Interviewer: What is the target, and where does the binder sit?

Designer: It is a Bacillaceae methylated-DNA--protein-cysteine methyltransferase, a DNA repair enzyme. The site combines a helix near the C-terminus, the loop after it, a loop near the N-terminus and the end of another helix. All structures and binding changes here are computed predictions, not laboratory measurements.

Interviewer: The target sequence is: MYYYKKITTPIFKELHLVATEKGISHIFLTENEFEQFQANASIQRDDVGYTEEAVQQIEEYFAGSRKAFNLSIDLQKGTAFQREVWRALSEIPFGVTKSYQDVATLIGRPKAVRALGQANRHNPLPIVVPCHRVIGKDRRLTGYAGDKLAEKEQLLALEGILVVEGMIKEGQ

The starting design, an 80-residue minibinder, is: QVEVELDIEKKEVTIDGEVYKLLDDVKAKIEKLEKLYQKGIIAILPLPAEKDGEYLVLLFFYNPKTKELKPFRINKVKKQ

This is the structural model for those sequences.
Amino acid sequence: MYYYKKITTPIFKELHLVATEKGISHIFLTENEFEQFQANASIQRDDVGYTEEAVQQIEEYFAGSRKAFNLSIDLQKGTAFQREVWRALSEIPFGVTKSYQDVATLIGRPKAVRALGQANRHNPLPIVVPCHRVIGKDRRLTGYAGDKLAEKEQLLALEGILVVEGMIKEGQ
Amino acid sequence: QVEVELDIEKKEVTIDGEVYKLLDDVKAKIEKLEKLYQKGIIAILPLPAEKDGEYLVLLFFYNPKTKELKPFRINKVKKQ
């Protein structure tokens, strides 16, 4: 049984948080993505409180008072490789970026950059698992994975990361 | 209680009396943002700015109906 809560944030009009009794399992950035999940899931509005801690921490993140999440996560999918990638993403600190190559090397799979990019795209918990902190080696936000680039720039800006004309600039 | 004044034509932002140069084309970013708003993405406009080698990024709420920009947050850019 899944439980959901819809919230509005500075970046996302309709952010849906989905939890089980064991922890947060999904974050949907748009109504359409949530509706597709809802159509195929046993899910109800959270009248128990399983989403409450995730809601609070995400609201604190957007308010600027939280830089790290401390949430129980209940992954419902993902291959061993995908879960390894998502765990590595979770180690990237607030306000820090890594390249796809950096993460691939970190997990001991330096030749798996393309597969890592697909794993990053399939992240079931955006924001909490910080896929937005992974960028191309040329420091450009524009590239193959063009979906949600505006949201990515907005999240990076929220974290104090400088983006100029689609490129990340160090504060020199 | 930070006072922020944006001058799109001059590509400047004044923050508590200090003038910063905007690093992006504000009008071009607004046009892009309006297209994303129609797709259900809320309109936050990030504007990088610089003064004397010191960088920051400002976040504005953009209202597509009124065309108004309201400052939301100012983040100093970390040096690495």

Each candidate is built on the best design so far and compared with it. What does N75S, in the binder's strand 6, do?

Designer: It is predicted to diminish binding sharply. Binder N75 hydrogen-bonds to the backbone of target A157 and L158 and rests against G160. With serine, the binder has no reliable placement, perhaps because the shorter side chain cannot reach across to the end of that helix.

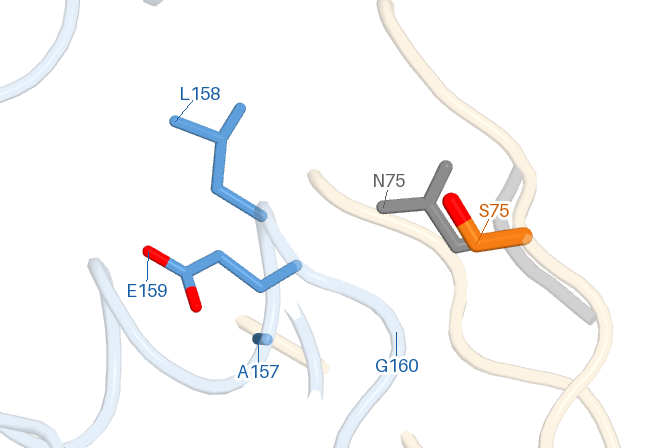
N75S is overlaid on the earlier pose near target A157, L158 and G160, with the old side chain gray, the new one orange and target residues blue. Here and below, any dashes link polar atoms that lie close in one sampled model; the text counts only contacts that most of the models share.

Interviewer: What about D24Y in a loop, together with L59M in strand 5?

Designer: The pair is strongly disfavored by the calculation. Binder D24 hydrogen-bonds to the backbone of target E165, despite the nearby negative charges of E153 and E165, while binder L59 lies against target A157 and L158. No dependable complex emerges, and neither substitution can be singled out.

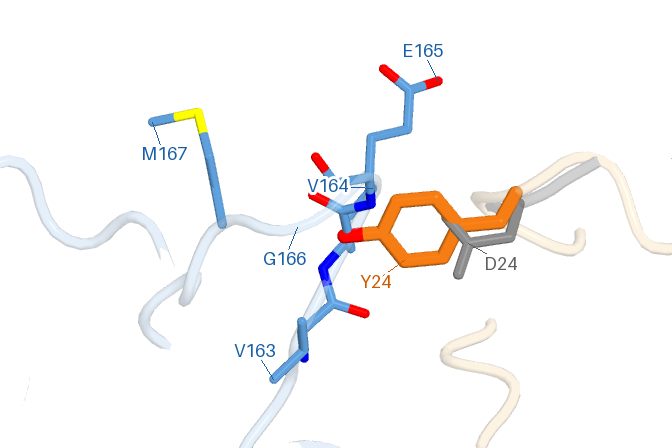
D24Y is overlaid on the earlier pose beside target V164, E165 and G166.

Interviewer: And the loop substitutions D25N and I41D?

Designer: The modelled interface improves greatly, and both carry forward in the best design so far. Binder position 25 has no persistent contact before or after, and I41D gives up packing against target E151. Binder P46 gains contact with target A157, but binder L36 leaves target A150, and binder I42 loses its contact with target P10 and its backbone hydrogen bond with I11. These contacts don't explain the gain, and the credit belongs to the pair.

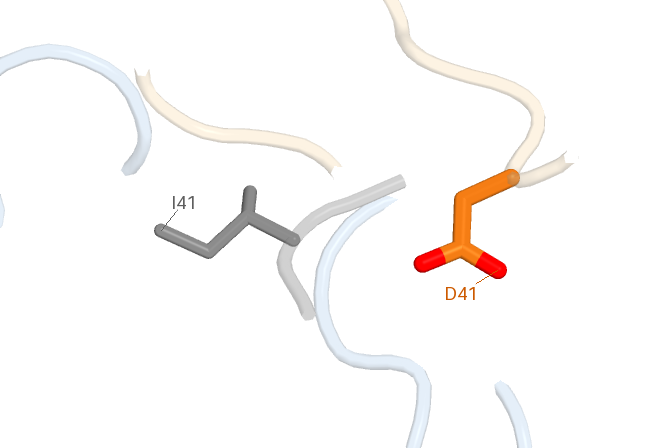
I41D is shown with the old binder overlaid on the new pose and no target residue close enough to draw.

Interviewer: How does P48W, in strand 4, fare?

Designer: It is expected to be a much weaker binder. Binder P48 nestles against target L162 and V164. Tryptophan leaves the binding arrangement uncertain, which suggests that this hydrophobic spot lacks room for its large rings.

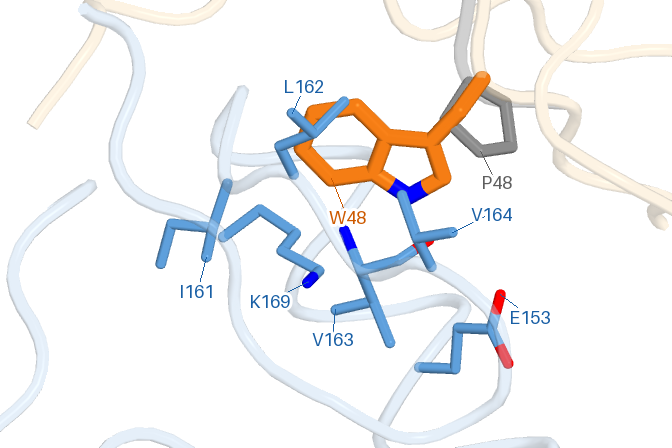
P48W is overlaid on the earlier pose among target E153, L162, V164 and K169.

Interviewer: What happens with I44Y, in the same strand?

Designer: The modelled interface deteriorates badly. Binder I44 touches target P10, I11 and Q154, and its backbone hydrogen-bonds to Q154. Tyrosine keeps all that, reaches target L158 and hydrogen-bonds to the backbone of F62. However, binder R73 loses its own bond to F62, and binder Y55 loses target Q172. The larger side chain may gain its contacts at the expense of more useful ones.

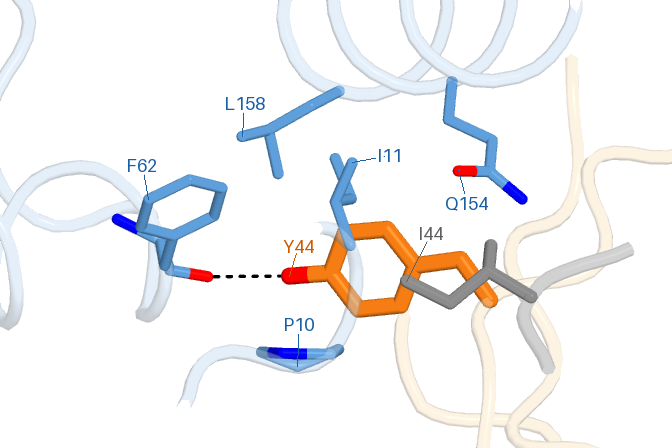
I44Y is shown with target P10, I11, F62, Q154 and L158.

Interviewer: What about R73T, in strand 6?

Designer: That candidate is a poorer predicted binder. Binder R73 hydrogen-bonds to the backbone of target F62 and A63, whereas threonine makes no lasting contact. Arginine's long reach suits backbone carbonyls exposed at a helix end, and threonine is probably too short.

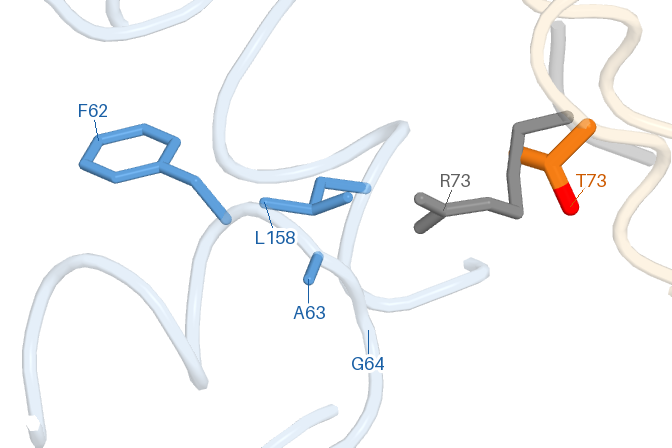
R73T is shown beside target F62, A63, G64 and L158.

Interviewer: Suppose P48E in strand 4 is combined with L59P in strand 5?

Designer: Together they are predicted to diminish binding severely. Binder P48 meets target L162 and V164, and binder L59 meets target A157 and L158, but the variant finds no convincing fit. Glutamate brings charge to a hydrophobic patch, and proline can disrupt a strand, so either could be responsible.

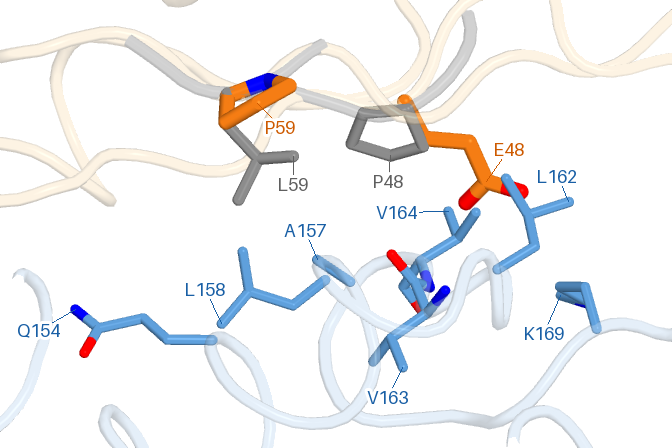
P48E and L59P are overlaid on the earlier pose near target A157, L158, L162 and V164.

Interviewer: What does E31K, in helix 1, do?

Designer: Predicted binding is about the same, so the substitution isn't kept. Neither side chain engages the target consistently, which probably explains why reversing the charge matters little.

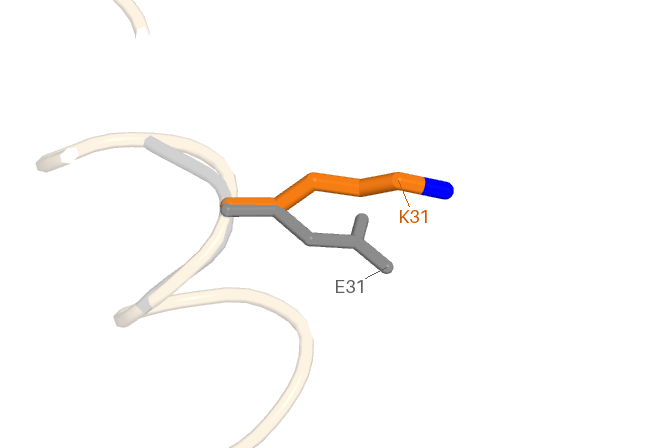
E31K is shown with no target residue close enough to draw.

Interviewer: And P48D in strand 4 with L56Y in strand 5?

Designer: The calculation strongly disfavors them. Binder P48 sits against target L162 and V164, while binder L56 only grazes L162. The variant cannot be placed reliably. Aspartate seems ill suited to those nonpolar neighbors, though its effect isn't separated from the tyrosine's.

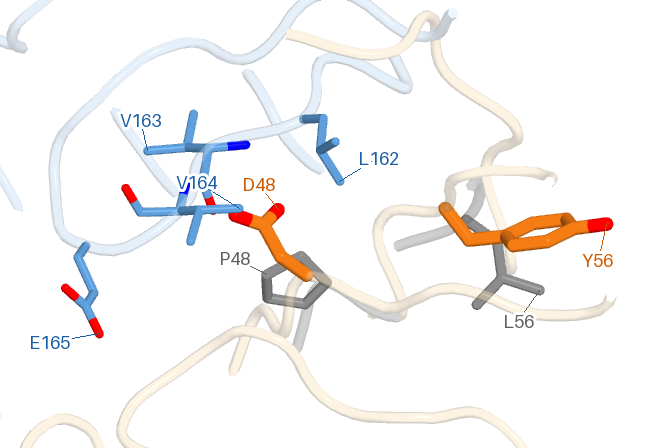
P48D and L56Y are overlaid on the earlier pose along target L162 to E165.

Interviewer: How about Y55T, in strand 5?

Designer: A much weaker binder is expected. Binder Y55 lies against target L162 and Q172, and with threonine no clear binding arrangement remains. A small side chain presumably cannot cover the surface that the ring does.

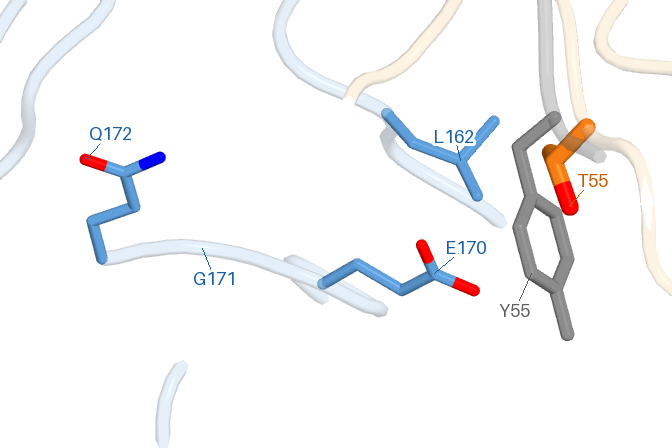
Y55T is shown with target L162, E170, G171 and Q172.

Interviewer: What comes of P46A in strand 4 plus Y55Q in strand 5?

Designer: This is a far poorer predicted binder. Binder P46 fits against target E153, Q154 and A157 on the helix, and binder Y55 covers target L162 and Q172. The variant's position is unresolved. Both substitutions plausibly reduce nonpolar packing, but their shares are unknown.

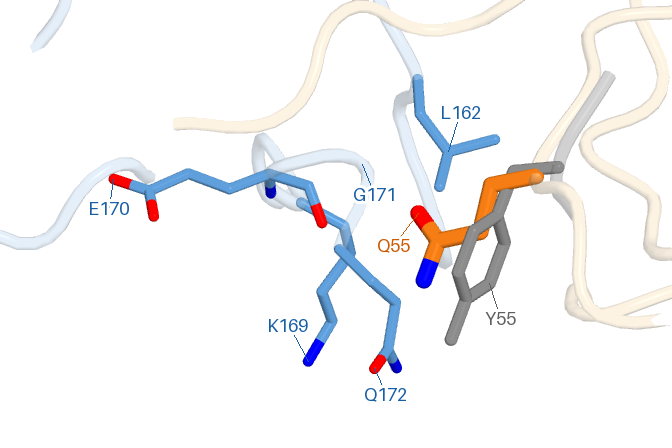
Y55Q is overlaid on the earlier pose near target L162, K169 and Q172.

Interviewer: And I44L in strand 4, paired with Y55T?

Designer: The modelled interface deteriorates greatly. Binder L44 keeps the contacts with target I11 and Q154, including the backbone hydrogen bond, but loses P10. Binder T55 no longer reaches target L162 or Q172. Since Y55T alone is strongly disfavored, it could account for the whole loss.

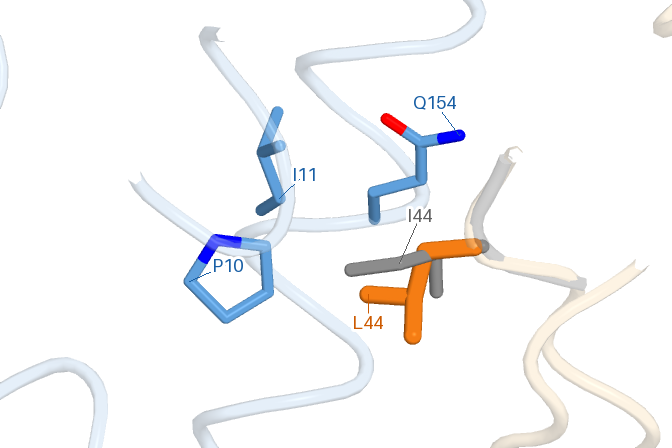
I44L is shown beside target P10, I11 and Q154.

Interviewer: What does Y55L do?

Designer: It is predicted to diminish binding, though less than threonine. Leucine retains target L162 and touches G171 in place of Q172, while binder L23 loses target V164. A hydrophobic side chain seems to do part of the tyrosine's job.

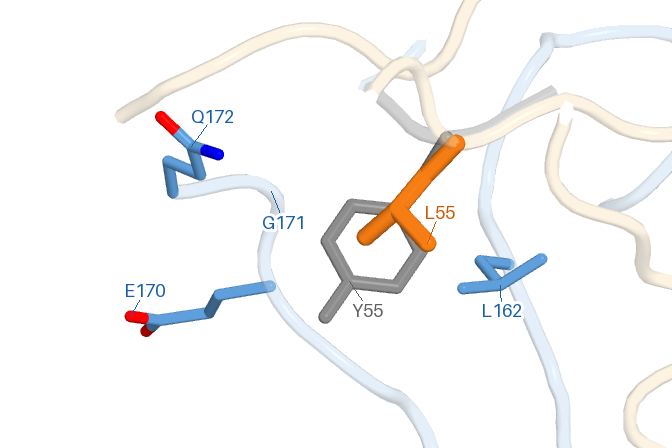
Y55L is shown among target L162, E170, G171 and Q172.

Interviewer: How does P48V fare?

Designer: It is heavily disfavored by the calculation. Where binder P48 fits against target L162 and V164, valine yields no trustworthy complex. Being hydrophobic is evidently not enough here, and valine's branched shape may crowd the spot.

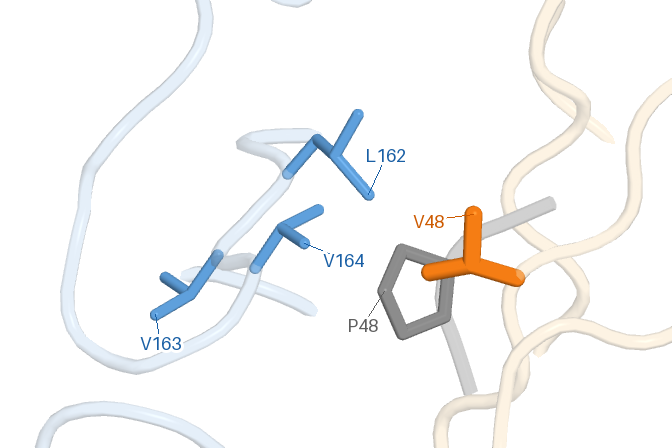
P48V is overlaid on the earlier pose beside target L162, V163 and V164.

Interviewer: What about I44L with P48A, both in strand 4?

Designer: The pair is predicted to boost binding and joins the best design so far. Binder L44 keeps target I11 and Q154 and the backbone hydrogen bond, but drops P10. Binder A48 keeps target L162 but drops V164. Binder D24 loses both its hydrogen bond and its like-charge proximity to target E165, and binder P46 loses target A157. Reduced repulsion might help, but the contacts offer no clear explanation.

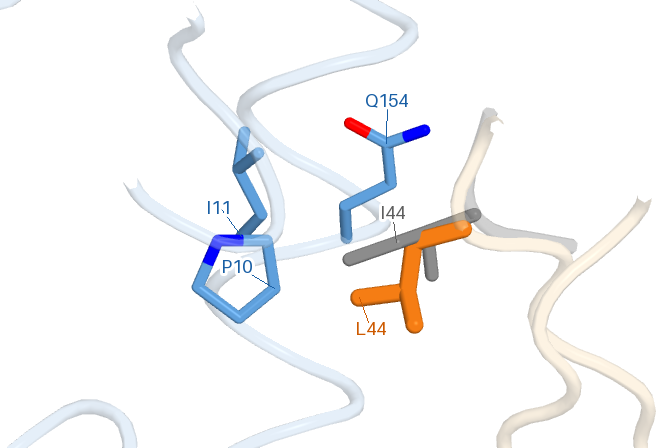
I44L is shown with target P10, I11 and Q154.

Interviewer: What happens with N75I, in strand 6?

Designer: The modelled interface improves, so isoleucine carries forward. Binder position 75 trades its hydrogen bond to the backbone of target A157 for packing against L158, and still touches G160. Binder P46 regains target A157, and binder V77 gains target L162. Taken with the serine result, this suggests that filling the space matters more than hydrogen bonding.

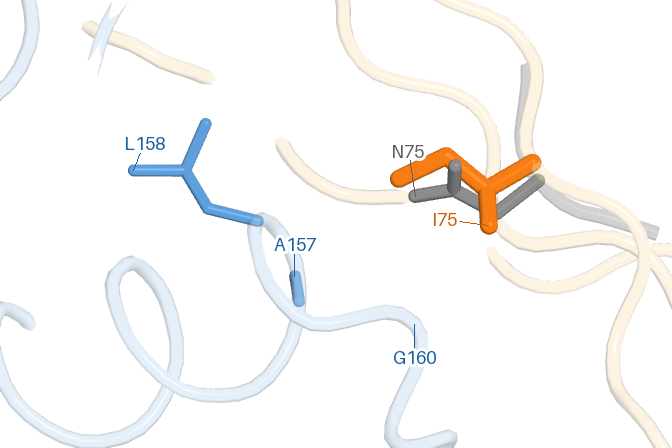
N75I is shown beside target A157, L158 and G160.

Interviewer: And A48P, restoring the proline in strand 4?

Designer: Predicted binding is essentially unchanged, so alanine stays. Proline adds target V164 to the L162 contact. Binder D24 recovers its hydrogen bond and like-charge proximity to target E165, while binder L59 loses target A157. Both compact residues seem acceptable, which hints that I44L drives the earlier paired gain, although no candidate has that substitution alone.

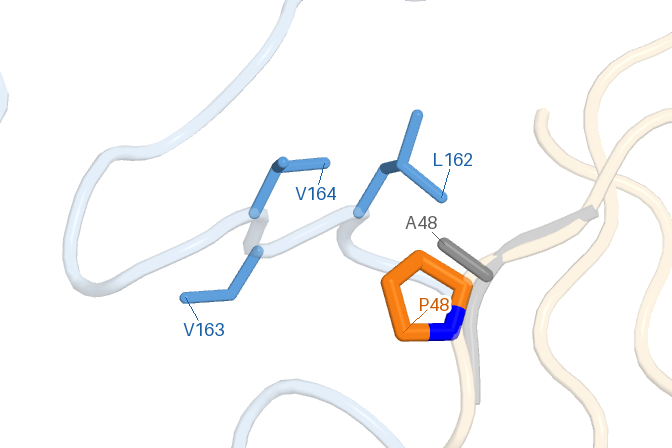
A48P is shown with target L162, V163 and V164.

Interviewer: Which design is best overall?

Designer: The one carrying D25N, I41D, I44L, P48A and N75I. It is a far better predicted binder than the start, and its interface is modelled with confidence. Its sequence is: QVEVELDIEKKEVTIDGEVYKLLDNVKAKIEKLEKLYQKGDIALLPLAAEKDGEYLVLLFFYNPKTKELKPFRIIKVKKQ

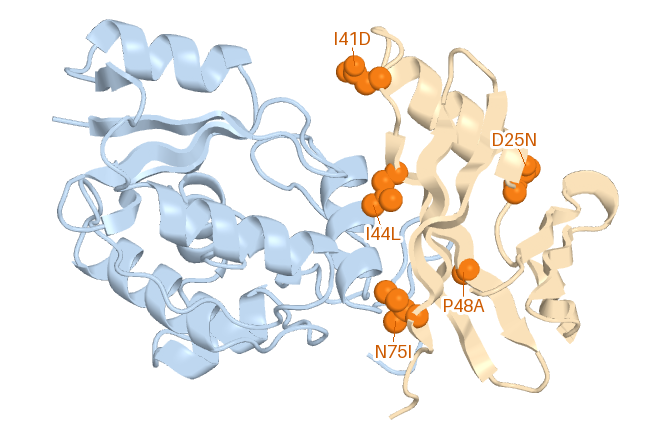
The whole final complex is shown with the target pale blue, the binder pale orange and the side chains that differ from the start as orange spheres.

Interviewer: What does this target want from a binder?

Designer: The predictions favor a largely hydrophobic sheet face with closely fitted side chains. Binder L44 meets target I11 and Q154, binder P46, V57 and L59 cover the helix around target A157, and binder F61 and F72 meet target P10. At binder position 75, isoleucine is preferred against target L158 and G160. Beside target L162, the binder does best with alanine or proline at 48 and tyrosine at 55.

Polar contacts surround that face. The calculation favors arginine at binder position 73, reaching the backbone of target F62 and A63. Binder K29 also forms a salt bridge with target E153, though its contribution isn't isolated. Binder N25 and D41 are favored as a pair for unclear reasons, with D41 touching target K13 in the final model.

On the binder, the predictions argue against tyrosine at 44, bulky or branched residues at 48, giving up the ring at 55, and short polar side chains at 73 or 75. Negative charge at 48 and replacements at 46 or 59 also look unfavorable, though that evidence comes only from paired substitutions.